# Reading a minibinder's interface with TsaE

The surface covered by this binder consists of a helix near the target's N terminus, the strands beside it and the surrounding loops, a mix of nonpolar and charged side chains. It belongs to TsaE, a bacterial tRNA threonylcarbamoyladenosine biosynthesis protein. The binder has 64 residues and two helices. Nothing here is measured: the structures are predicted, and each effect on binding reflects a model's assessment of the interface.

Target sequence: MEYISHSEAETEAFGERLAAALSPGAVVAYRGGLGMGKTAFTRGLARGLGCRGRVTSPTFTIVNEYEGPTPLFHFDMYRLNGSEDLFDIGWEDYLSRGGVCAVEWSEQVADALPEGTVYVTLTRHPEHDGWRSITVEGGAAQ

Starting binder: NRIGRKLKYPIRIITLLILFAREERAKMPDPRSPEYIRQHRTIKRLEREKEELERALARAEAAQ

A model of the two together, with the target as the first chain:
Amino acid sequence: MEYISHSEAETEAFGERLAAALSPGAVVAYRGGLGMGKTAFTRGLARGLGCRGRVTSPTFTIVNEYEGPTPLFHFDMYRLNGSEDLFDIGWEDYLSRGGVCAVEWSEQVADALPEGTVYVTLTRHPEHDGWRSITVEGGAAQ
Amino acid sequence: NRIGRKLKYPIRIITLLILFAREERAKMPDPRSPEYIRQHRTIKRLEREKEELERALARAEAAQ
Repeated sequence: MEYISHSEAETEAFGERLAAALSPGAVVAYRGGLGMGKTAFTRGLARGLGCRGRVTSPTFTIVNEYEGPTPLFHFDMYRLNGSEDLFDIGWEDYLSRGGVCAVEWSEQVADALPEGTVYVTLTRHPEHDGWRSITVEGGAAQ
Repeated sequence: NRIGRKLKYPIRIITLLILFAREERAKMPDPRSPEYIRQHRTIKRLEREKEELERALARAEAAQ
């Protein structure tokens, strides 16, 4: 399904609404280029899951953890060389900790993504620079 | 009912995605527009996928 976001605030609110359907152990896999609003969407997810703390990009930390009733584990795979590196940082443990895993640059680790992964693609709107097209696909499609 | 439990989550996700897609389509005033037609096709595809999962769930529950 396609959602048109008009601002970072709308992107964040949409992420918050999606969080309502996510179960413990769920994976959200991002697709899309730099600066498309993945961090804003992830702030929305964290808020919907009841997480505490400021959501920041995990580009340098590889993984950021946010505590809450359903914890959020936020990954950036840009600098990794595939699924083996993801498993080396404890991917299987994160999947079992009863939280949600949000994965940026998920194409690097596509074969490690479980069935039921929710894919979120963020692209520029063709007519309005500040707008984003957000496509959400359920795990049955991949 | 292990198979049935594996089917309930995809059904919940698709149900929410259908809701979101219908809300977005309701904002589109012209049903002949490309964006309306594209979202309408997406809703119909998701509805078929949901029905398939619901039938699979019913079969899994009947096989107990």

Each mutant is made from the incumbent, the best design so far, and compared with it. Mutations always refer to the binder.

## Along the target's first helix

How does Y9L+F20T+Q39V compare with the starting design?

Prediction: It is far less likely to bind, by the model. In the starting binder, Tyr9 of helix 1 rests on target Leu22 and Ser23, while Phe20 lies against target Met1, Phe14, Arg17 and Leu18. On binder helix 2, Gln39 hydrogen-bonds to the backbone of target Glu2. The mutant cannot be placed reliably. Losing aromatic surface and a bonding amide probably matters, although no single mutation can be blamed.

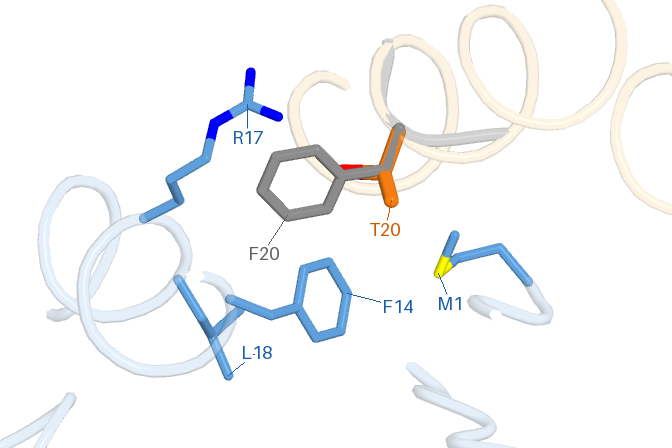
F20T is overlaid on the earlier pose near target Met1, Phe14, Arg17 and Leu18, with the old side chain gray, the new one orange and target residues blue. Only one of the repeated predictions is pictured each time, with dashes for its possible hydrogen bonds; some don't hold up in repeat predictions, and the text doesn't count them.

What does P10Q+L16A+L17I do in helix 1?

Prediction: Predicted affinity increases greatly, and this mutant becomes the incumbent. Binder Gln10 grazes target Met1 and Gly138, where proline had no stable contact. Binder Ala16 meets target Arg17, whereas leucine met Leu18 and Ala21. Binder Ile17 keeps target Met1 and Val136 and adds Phe14.

The pose also shifts. Binder Arg2 gains a salt bridge to target Glu115, and binder Tyr9 reaches target Val118 and hydrogen-bonds to the Ser23 backbone. Binder Ile13 leaves target Ala21 and Val118, and binder Phe20 leaves target Met1. Removing proline may regularize the helix while the other changes let it settle differently, but their contributions cannot be separated.

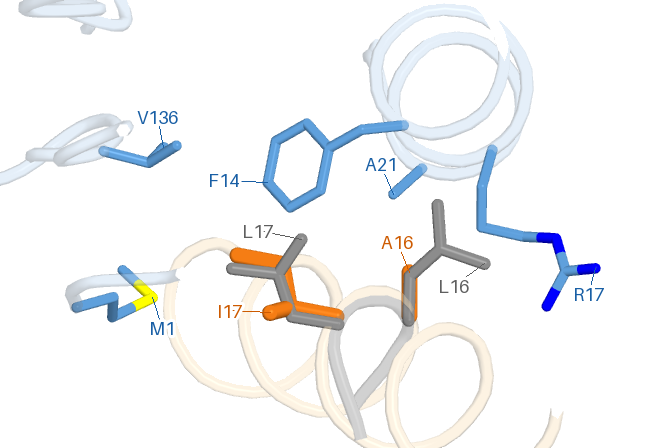
L17I and L16A are shown with the old binder overlaid on the new pose, near target Met1, Phe14, Arg17, Ala21 and Val136.

## The target's first strand and neighboring helix

What follows from I14Y, which adds an aromatic ring to helix 1?

Prediction: The mutation is predicted to be neutral and is not kept. Tyrosine lies against target Met1, as isoleucine does. Binder Ile13 trades target Met1 for Leu18, binder Ile17 loses target Val136, and binder Phe20 loses target Glu10. The ring seems to be accommodated by local rearrangement, without net benefit.

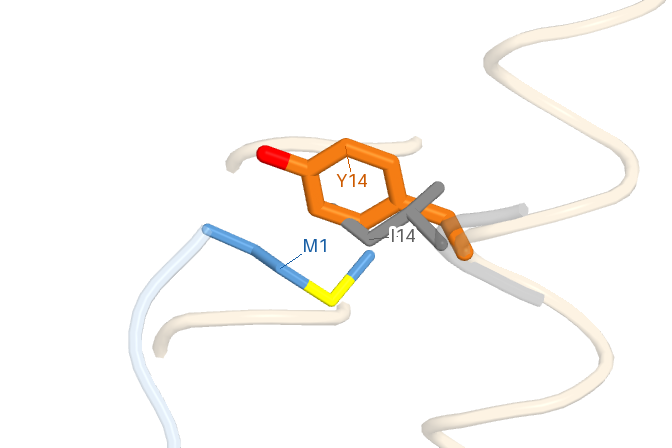
I14Y is shown beside target Met1.

How does R45H, in helix 2, fare?

Prediction: Predicted affinity is about the same, so binder Arg45 stays. Arginine hydrogen-bonds to the backbone of target Glu2, while the shorter histidine makes no lasting contact. That bond apparently contributes little, perhaps because water can take its place.

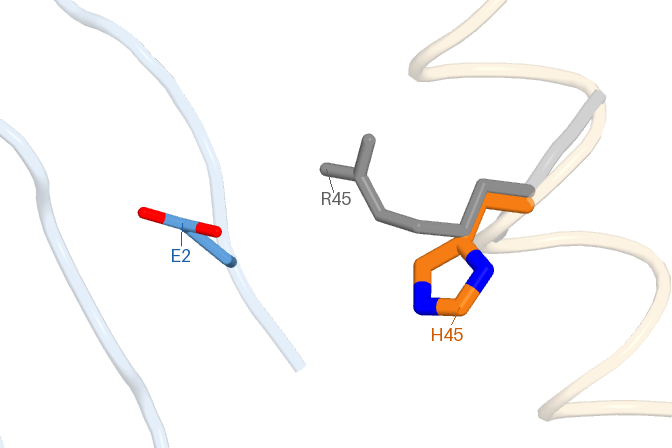
R45H is shown beside target Glu2.

What is the effect of F20H+E23Y+R45N?

Prediction: The calculation strongly disfavors it. Binder Phe20 now spans target Tyr3, Glu10, Ala13, Phe14 and Arg17. Binder Glu23 forms a salt bridge with target Arg17, and binder Arg45 bonds to target Glu2. No dependable pose emerges for the mutant. Since position 45 tolerates histidine, the more polar ring at 20 and the missing charge at 23 are the likelier causes.

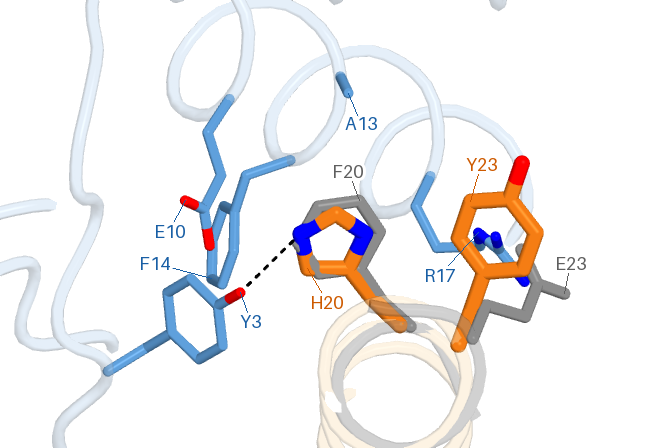
F20H and E23Y appear with target Tyr3, Glu10, Ala13, Phe14 and Arg17.

## The middle of binder helix 1

How does the interface respond to I17F?

Prediction: The mutant is predicted to bind much more weakly. Phenylalanine retains isoleucine's contacts with target Met1, Phe14 and Val136 and adds Leu18, while binder Ile13 loses target Met1. These contacts alone do not explain so large a penalty. The rigid ring may be too bulky for the helix to seat well.

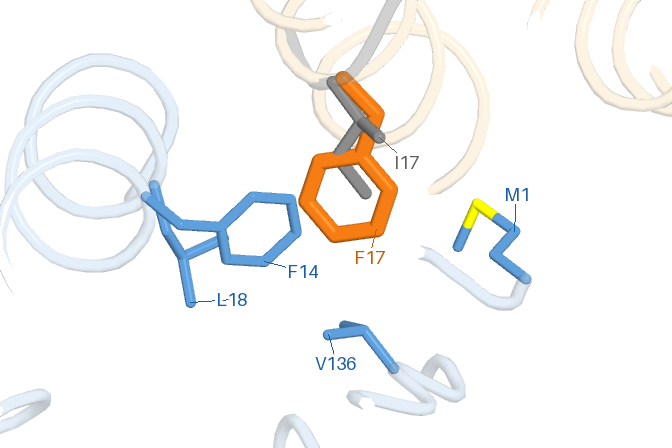
I17F is drawn among target Met1, Phe14, Leu18 and Val136.

What happens when E24M removes a negative charge?

Prediction: The calculation has no clear preference, and binder Glu24 stays. Glutamate sits against target Glu10, bringing like charges together. Methionine keeps the contact without the charge, so any repulsion appears too mild for its removal to help.

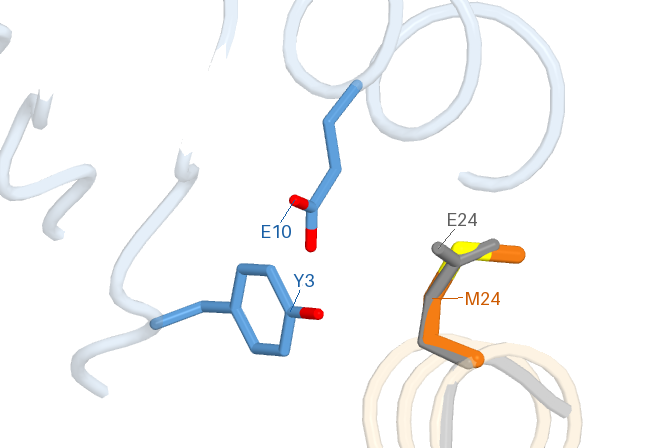
E24M is shown near target Tyr3 and Glu10.

Where does A21M stand against the incumbent?

Prediction: It is predicted to be strongly deleterious. The methyl group of binder Ala21 sits against target Tyr3, and with methionine the model finds no reliable binding arrangement. A long side chain probably has no room where the helix passes so close to the target's ring.

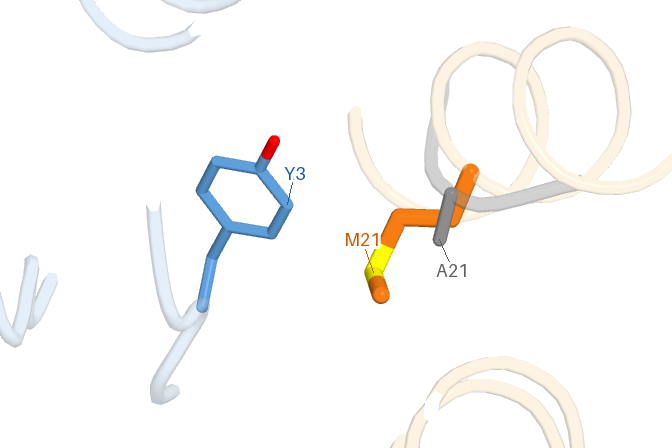
A21M is shown beside target Tyr3.

## From the target's Ser23 loop to its Arg17

What does Y9F+R12K+E49V do?

Prediction: Predicted affinity decreases. Binder Tyr9 contacts target Leu22, Ser23, Val118 and Gly139 and hydrogen-bonds to the Ser23 backbone; phenylalanine keeps only Val118. Binder Arg12 hydrogen-bonds to target Ser23 and the Ala21 backbone; lysine merely rests against that alanine.

Binder Val49 loses glutamate's light contact with target Met1, and binder Leu46 also leaves that methionine, although binder Ile13 gains target Leu18. The missing hydrogen bonds around the loop are a plausible cause: even conservative substitutions can remove the atoms that do the bonding.

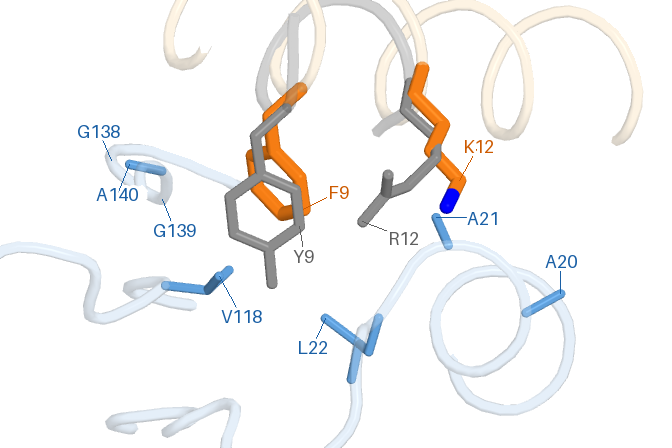
Y9F and R12K appear with target residues including Ala21, Leu22, Val118 and Gly139.

How does Y9H+F20R+A21L fare?

Prediction: By the model, binding is far less likely. The mutations replace binder Tyr9 at the target's Ser23 loop, binder Phe20 over target Phe14, and binder Ala21 against target Tyr3. The resulting pose is too uncertain to interpret. Arginine may be repelled by target Arg17, and leucine may crowd position 21 as methionine seems to, but neither effect is isolated.

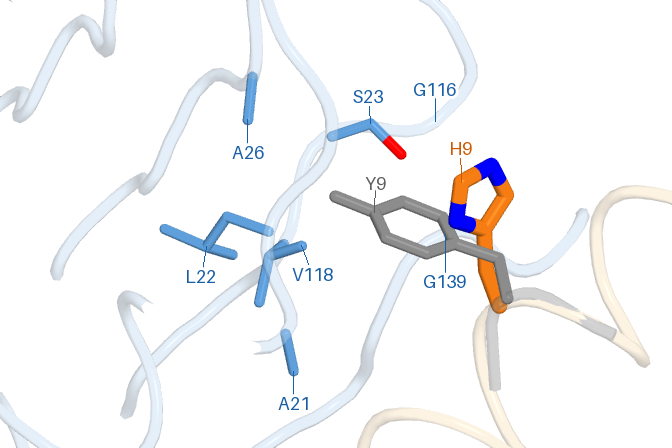
Y9H is overlaid on the earlier pose near target residues including Leu22, Ser23, Val118 and Gly139.

What is the effect of I13K alone?

Prediction: Predicted affinity decreases sharply. Binder Ile13 touches target Met1 from the nonpolar face of helix 1, and the lysine mutant has no trustworthy placement. The likely cost is burying a charge in nonpolar surroundings, which can be severe even where the original side chain makes little direct contact.

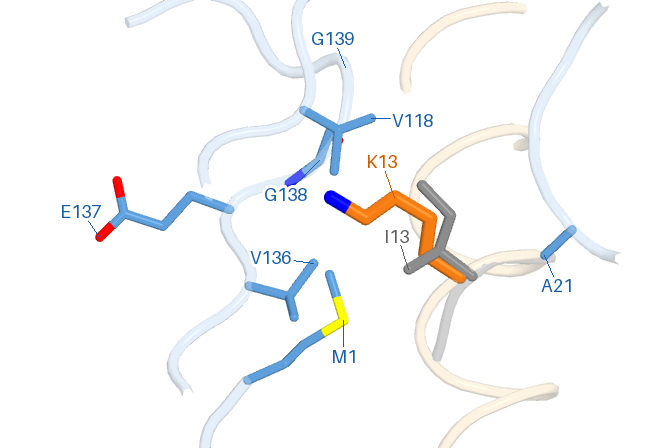
I13K is overlaid on the earlier pose near target residues including Met1, Ala21, Val118 and Val136.

What comes of F20P+E24K+L46H, which involves both helices?

Prediction: The combination is heavily disfavored by the calculation. It replaces binder Phe20 on the target helix, binder Glu24 beside target Glu10, and binder Leu46 against target Met1. The model cannot settle on a pose. Proline removes the ring and probably distorts helix 1, and any attraction between the new lysine and target Glu10 fails to compensate.

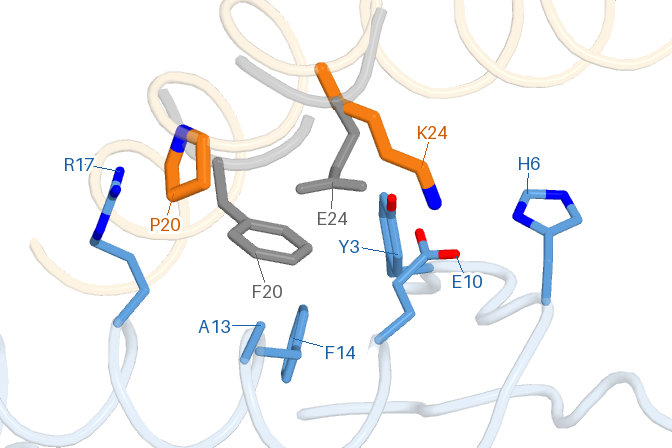
F20P and E24K are overlaid on the earlier pose near target Tyr3, His6, Glu10, Ala13, Phe14 and Arg17.

How does L19D, in helix 1, compare?

Prediction: It is about as likely to bind, by the model, and is not kept. Leucine and aspartate both only brush target Arg17, and binder Glu24 loses its contact with target Glu10. No new salt bridge forms, suggesting that position 19 is too peripheral to exploit the opposite charge.

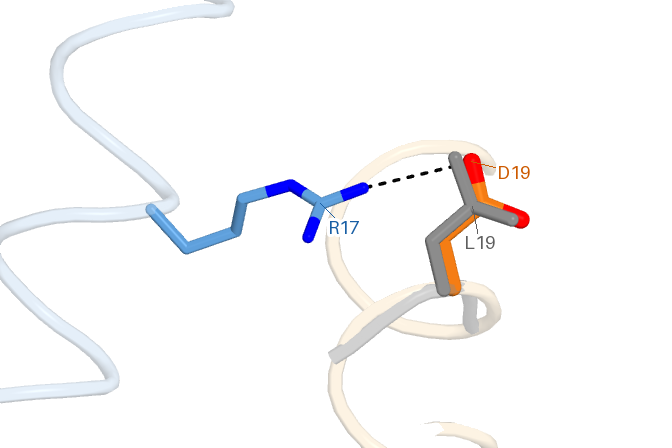
L19D is shown beside target Arg17.

## Binder helix 2 and the target's loops

What does R38S do in helix 2?

Prediction: The mutant is predicted to bind more tightly and becomes the incumbent. Arginine leans on target Trp131; serine keeps that contact and also touches and hydrogen-bonds to target His6. Binder Pro34 gains target Trp131, binder Glu35 gains target His6, and binder Ile17 gains target Tyr3, while binder Tyr9 loses target Val118. The small polar side chain probably lets this end of helix 2 approach the target's loops more closely.

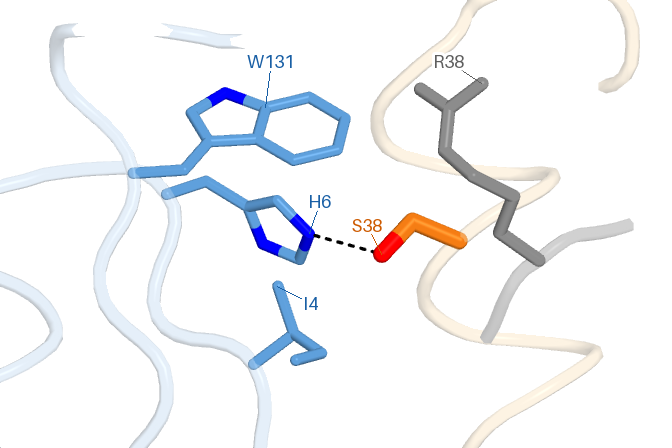
R38S is drawn with target Ile4, His6 and Trp131.

With Ser38 in the binder, how does Y9V+E24Y+T42R fare?

Prediction: It is predicted to be highly deleterious. The binder adopts a different pose, in which Val9 meets target Ile62, Asp85 and Ile89 instead of tyrosine's site at the Ser23 loop. Binder positions 24 and 42, formerly against target Glu10 and Tyr3 respectively, have no stable partners. Losing the tyrosine anchor or crowding target Tyr3 with arginine could each disfavor the incumbent's site.

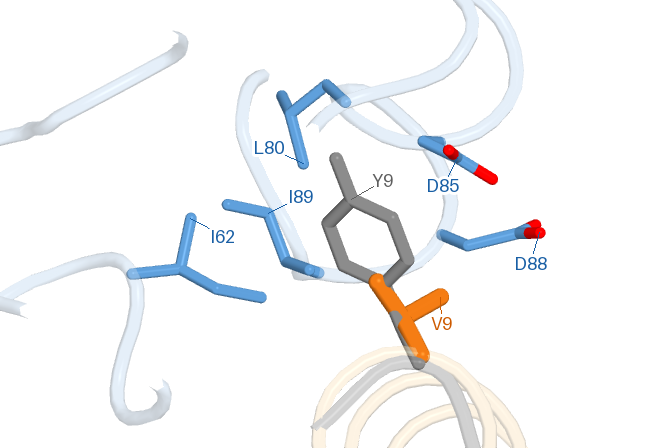
Y9V is shown with the old binder overlaid on the new pose, near target Ile62, Leu80, Asp85, Asp88 and Ile89.

## Around target Met1 and Arg17

What follows from I14L, which moves a side-chain branch?

Prediction: Predicted affinity is essentially unchanged, and binder Ile14 stays. Both isomers rest against target Met1. Together with I14Y, this suggests that position 14 accepts hydrophobic side chains of several shapes.

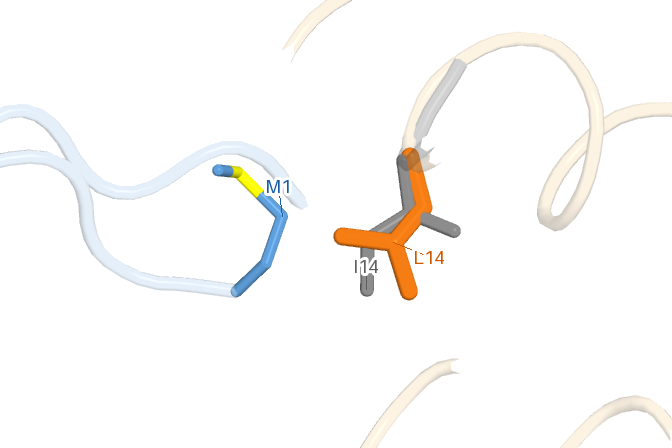
I14L is shown beside target Met1.

What does L19D do in the binder that carries Ser38?

Prediction: It is again predicted to be neutral, and binder Leu19 stays. Either side chain only skims target Arg17. Agreement across both backgrounds supports the view that this position contributes little to the interface.

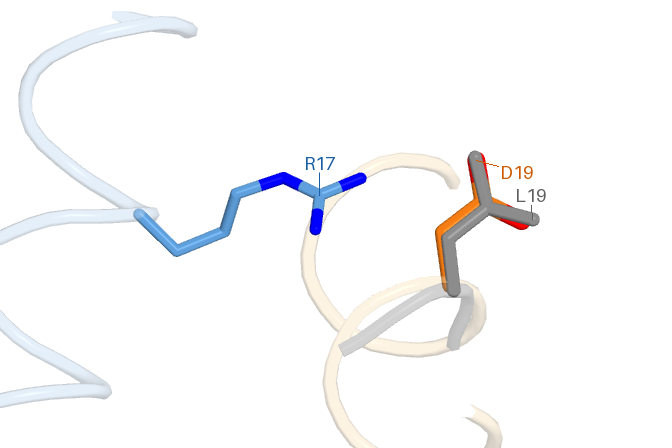
L19D is drawn next to target Arg17.

How does I17V+E23P+Q39N compare with the incumbent?

Prediction: The mutant is predicted to bind more weakly. Binder Val17 keeps target Met1, Tyr3 and Phe14 but no longer reaches Val136. Binder Pro23 loses the salt bridge to target Arg17. Binder Asn39 only grazes target Tyr3 and His6, whereas glutamine hydrogen-bonds to that tyrosine.

Binder Ile13, Ala21 and Glu24 also lose target Met1, Tyr3 and Glu10 respectively, although binder Pro34 gains target His128. Shorter side chains and a proline within the helix may all loosen the fit.

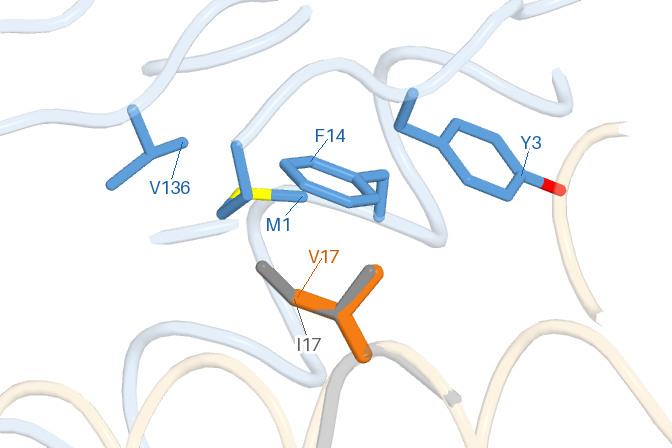
I17V is drawn among target Met1, Tyr3, Phe14 and Val136.

What is the effect of L19R+E24I+R45K?

Prediction: The calculation neither favors nor disfavors it, so the incumbent stands. Binder Arg19, like leucine, just brushes target Arg17. Binder Ile24 removes the like-charge pairing with target Glu10 and lightly touches that residue and Tyr3. Binder Lys45 keeps arginine's salt bridge to target Glu2 but loses the backbone hydrogen bond. This agrees with the tolerance each position shows when mutated alone.

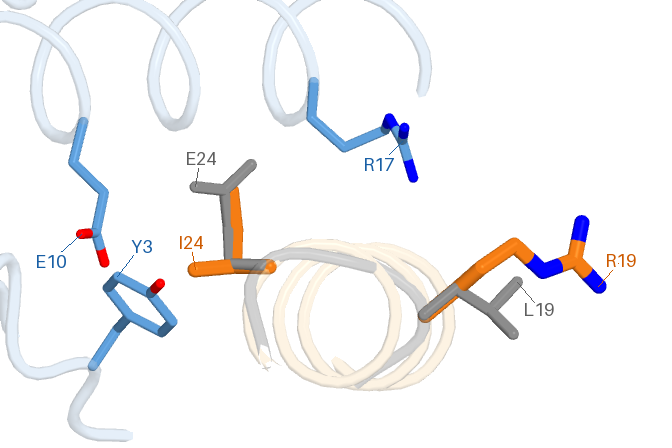
E24I and L19R appear with target Tyr3, Glu10 and Arg17.

## The whole interface

The best design overall carries P10Q+L16A+L17I+R38S. It is predicted to bind far more tightly than the starting binder, and its interface is modelled with confidence.

Final binder: NRIGRKLKYQIRIITAIILFAREERAKMPDPRSPEYISQHRTIKRLEREKEELERALARAEAAQ

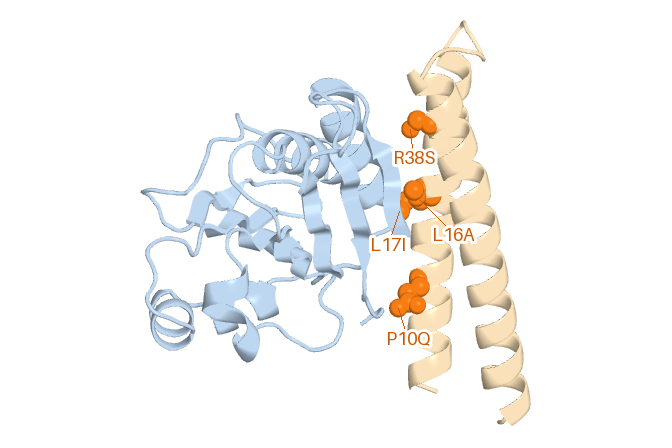
The final complex shows the target in pale blue and the binder in pale orange, with side chains that differ from the start as orange spheres.

The predictions favor a closely fitted nonpolar face on binder helix 1, laid over target Met1, Tyr3, Phe14 and Val136. On the binder, this means hydrophobic Ile13, medium-sized Ile17, small Ala21 and aromatic Phe20, although position 20 is only tested in combinations. Binder Gln10, Ala16 and Ile17 are favored as a set.

Around this core, the predictions favor binder Tyr9 and Arg12 hydrogen-bonding at the target's Ser23 loop, binder Glu23 pairing with target Arg17, and binder Gln39 reaching target Tyr3, all on evidence from combined mutations. A single mutation supports small, polar Ser38 on the binder beside target His6 and Trp131. Binder positions 14, 19, 24 and 45 accept some substitutions without predicted gain.

The predictions argue against lysine at binder position 13, an aromatic ring at 17 and bulk at 21. Less directly, they also disfavor replacing binder Tyr9 or Phe20 and placing proline within helix 1.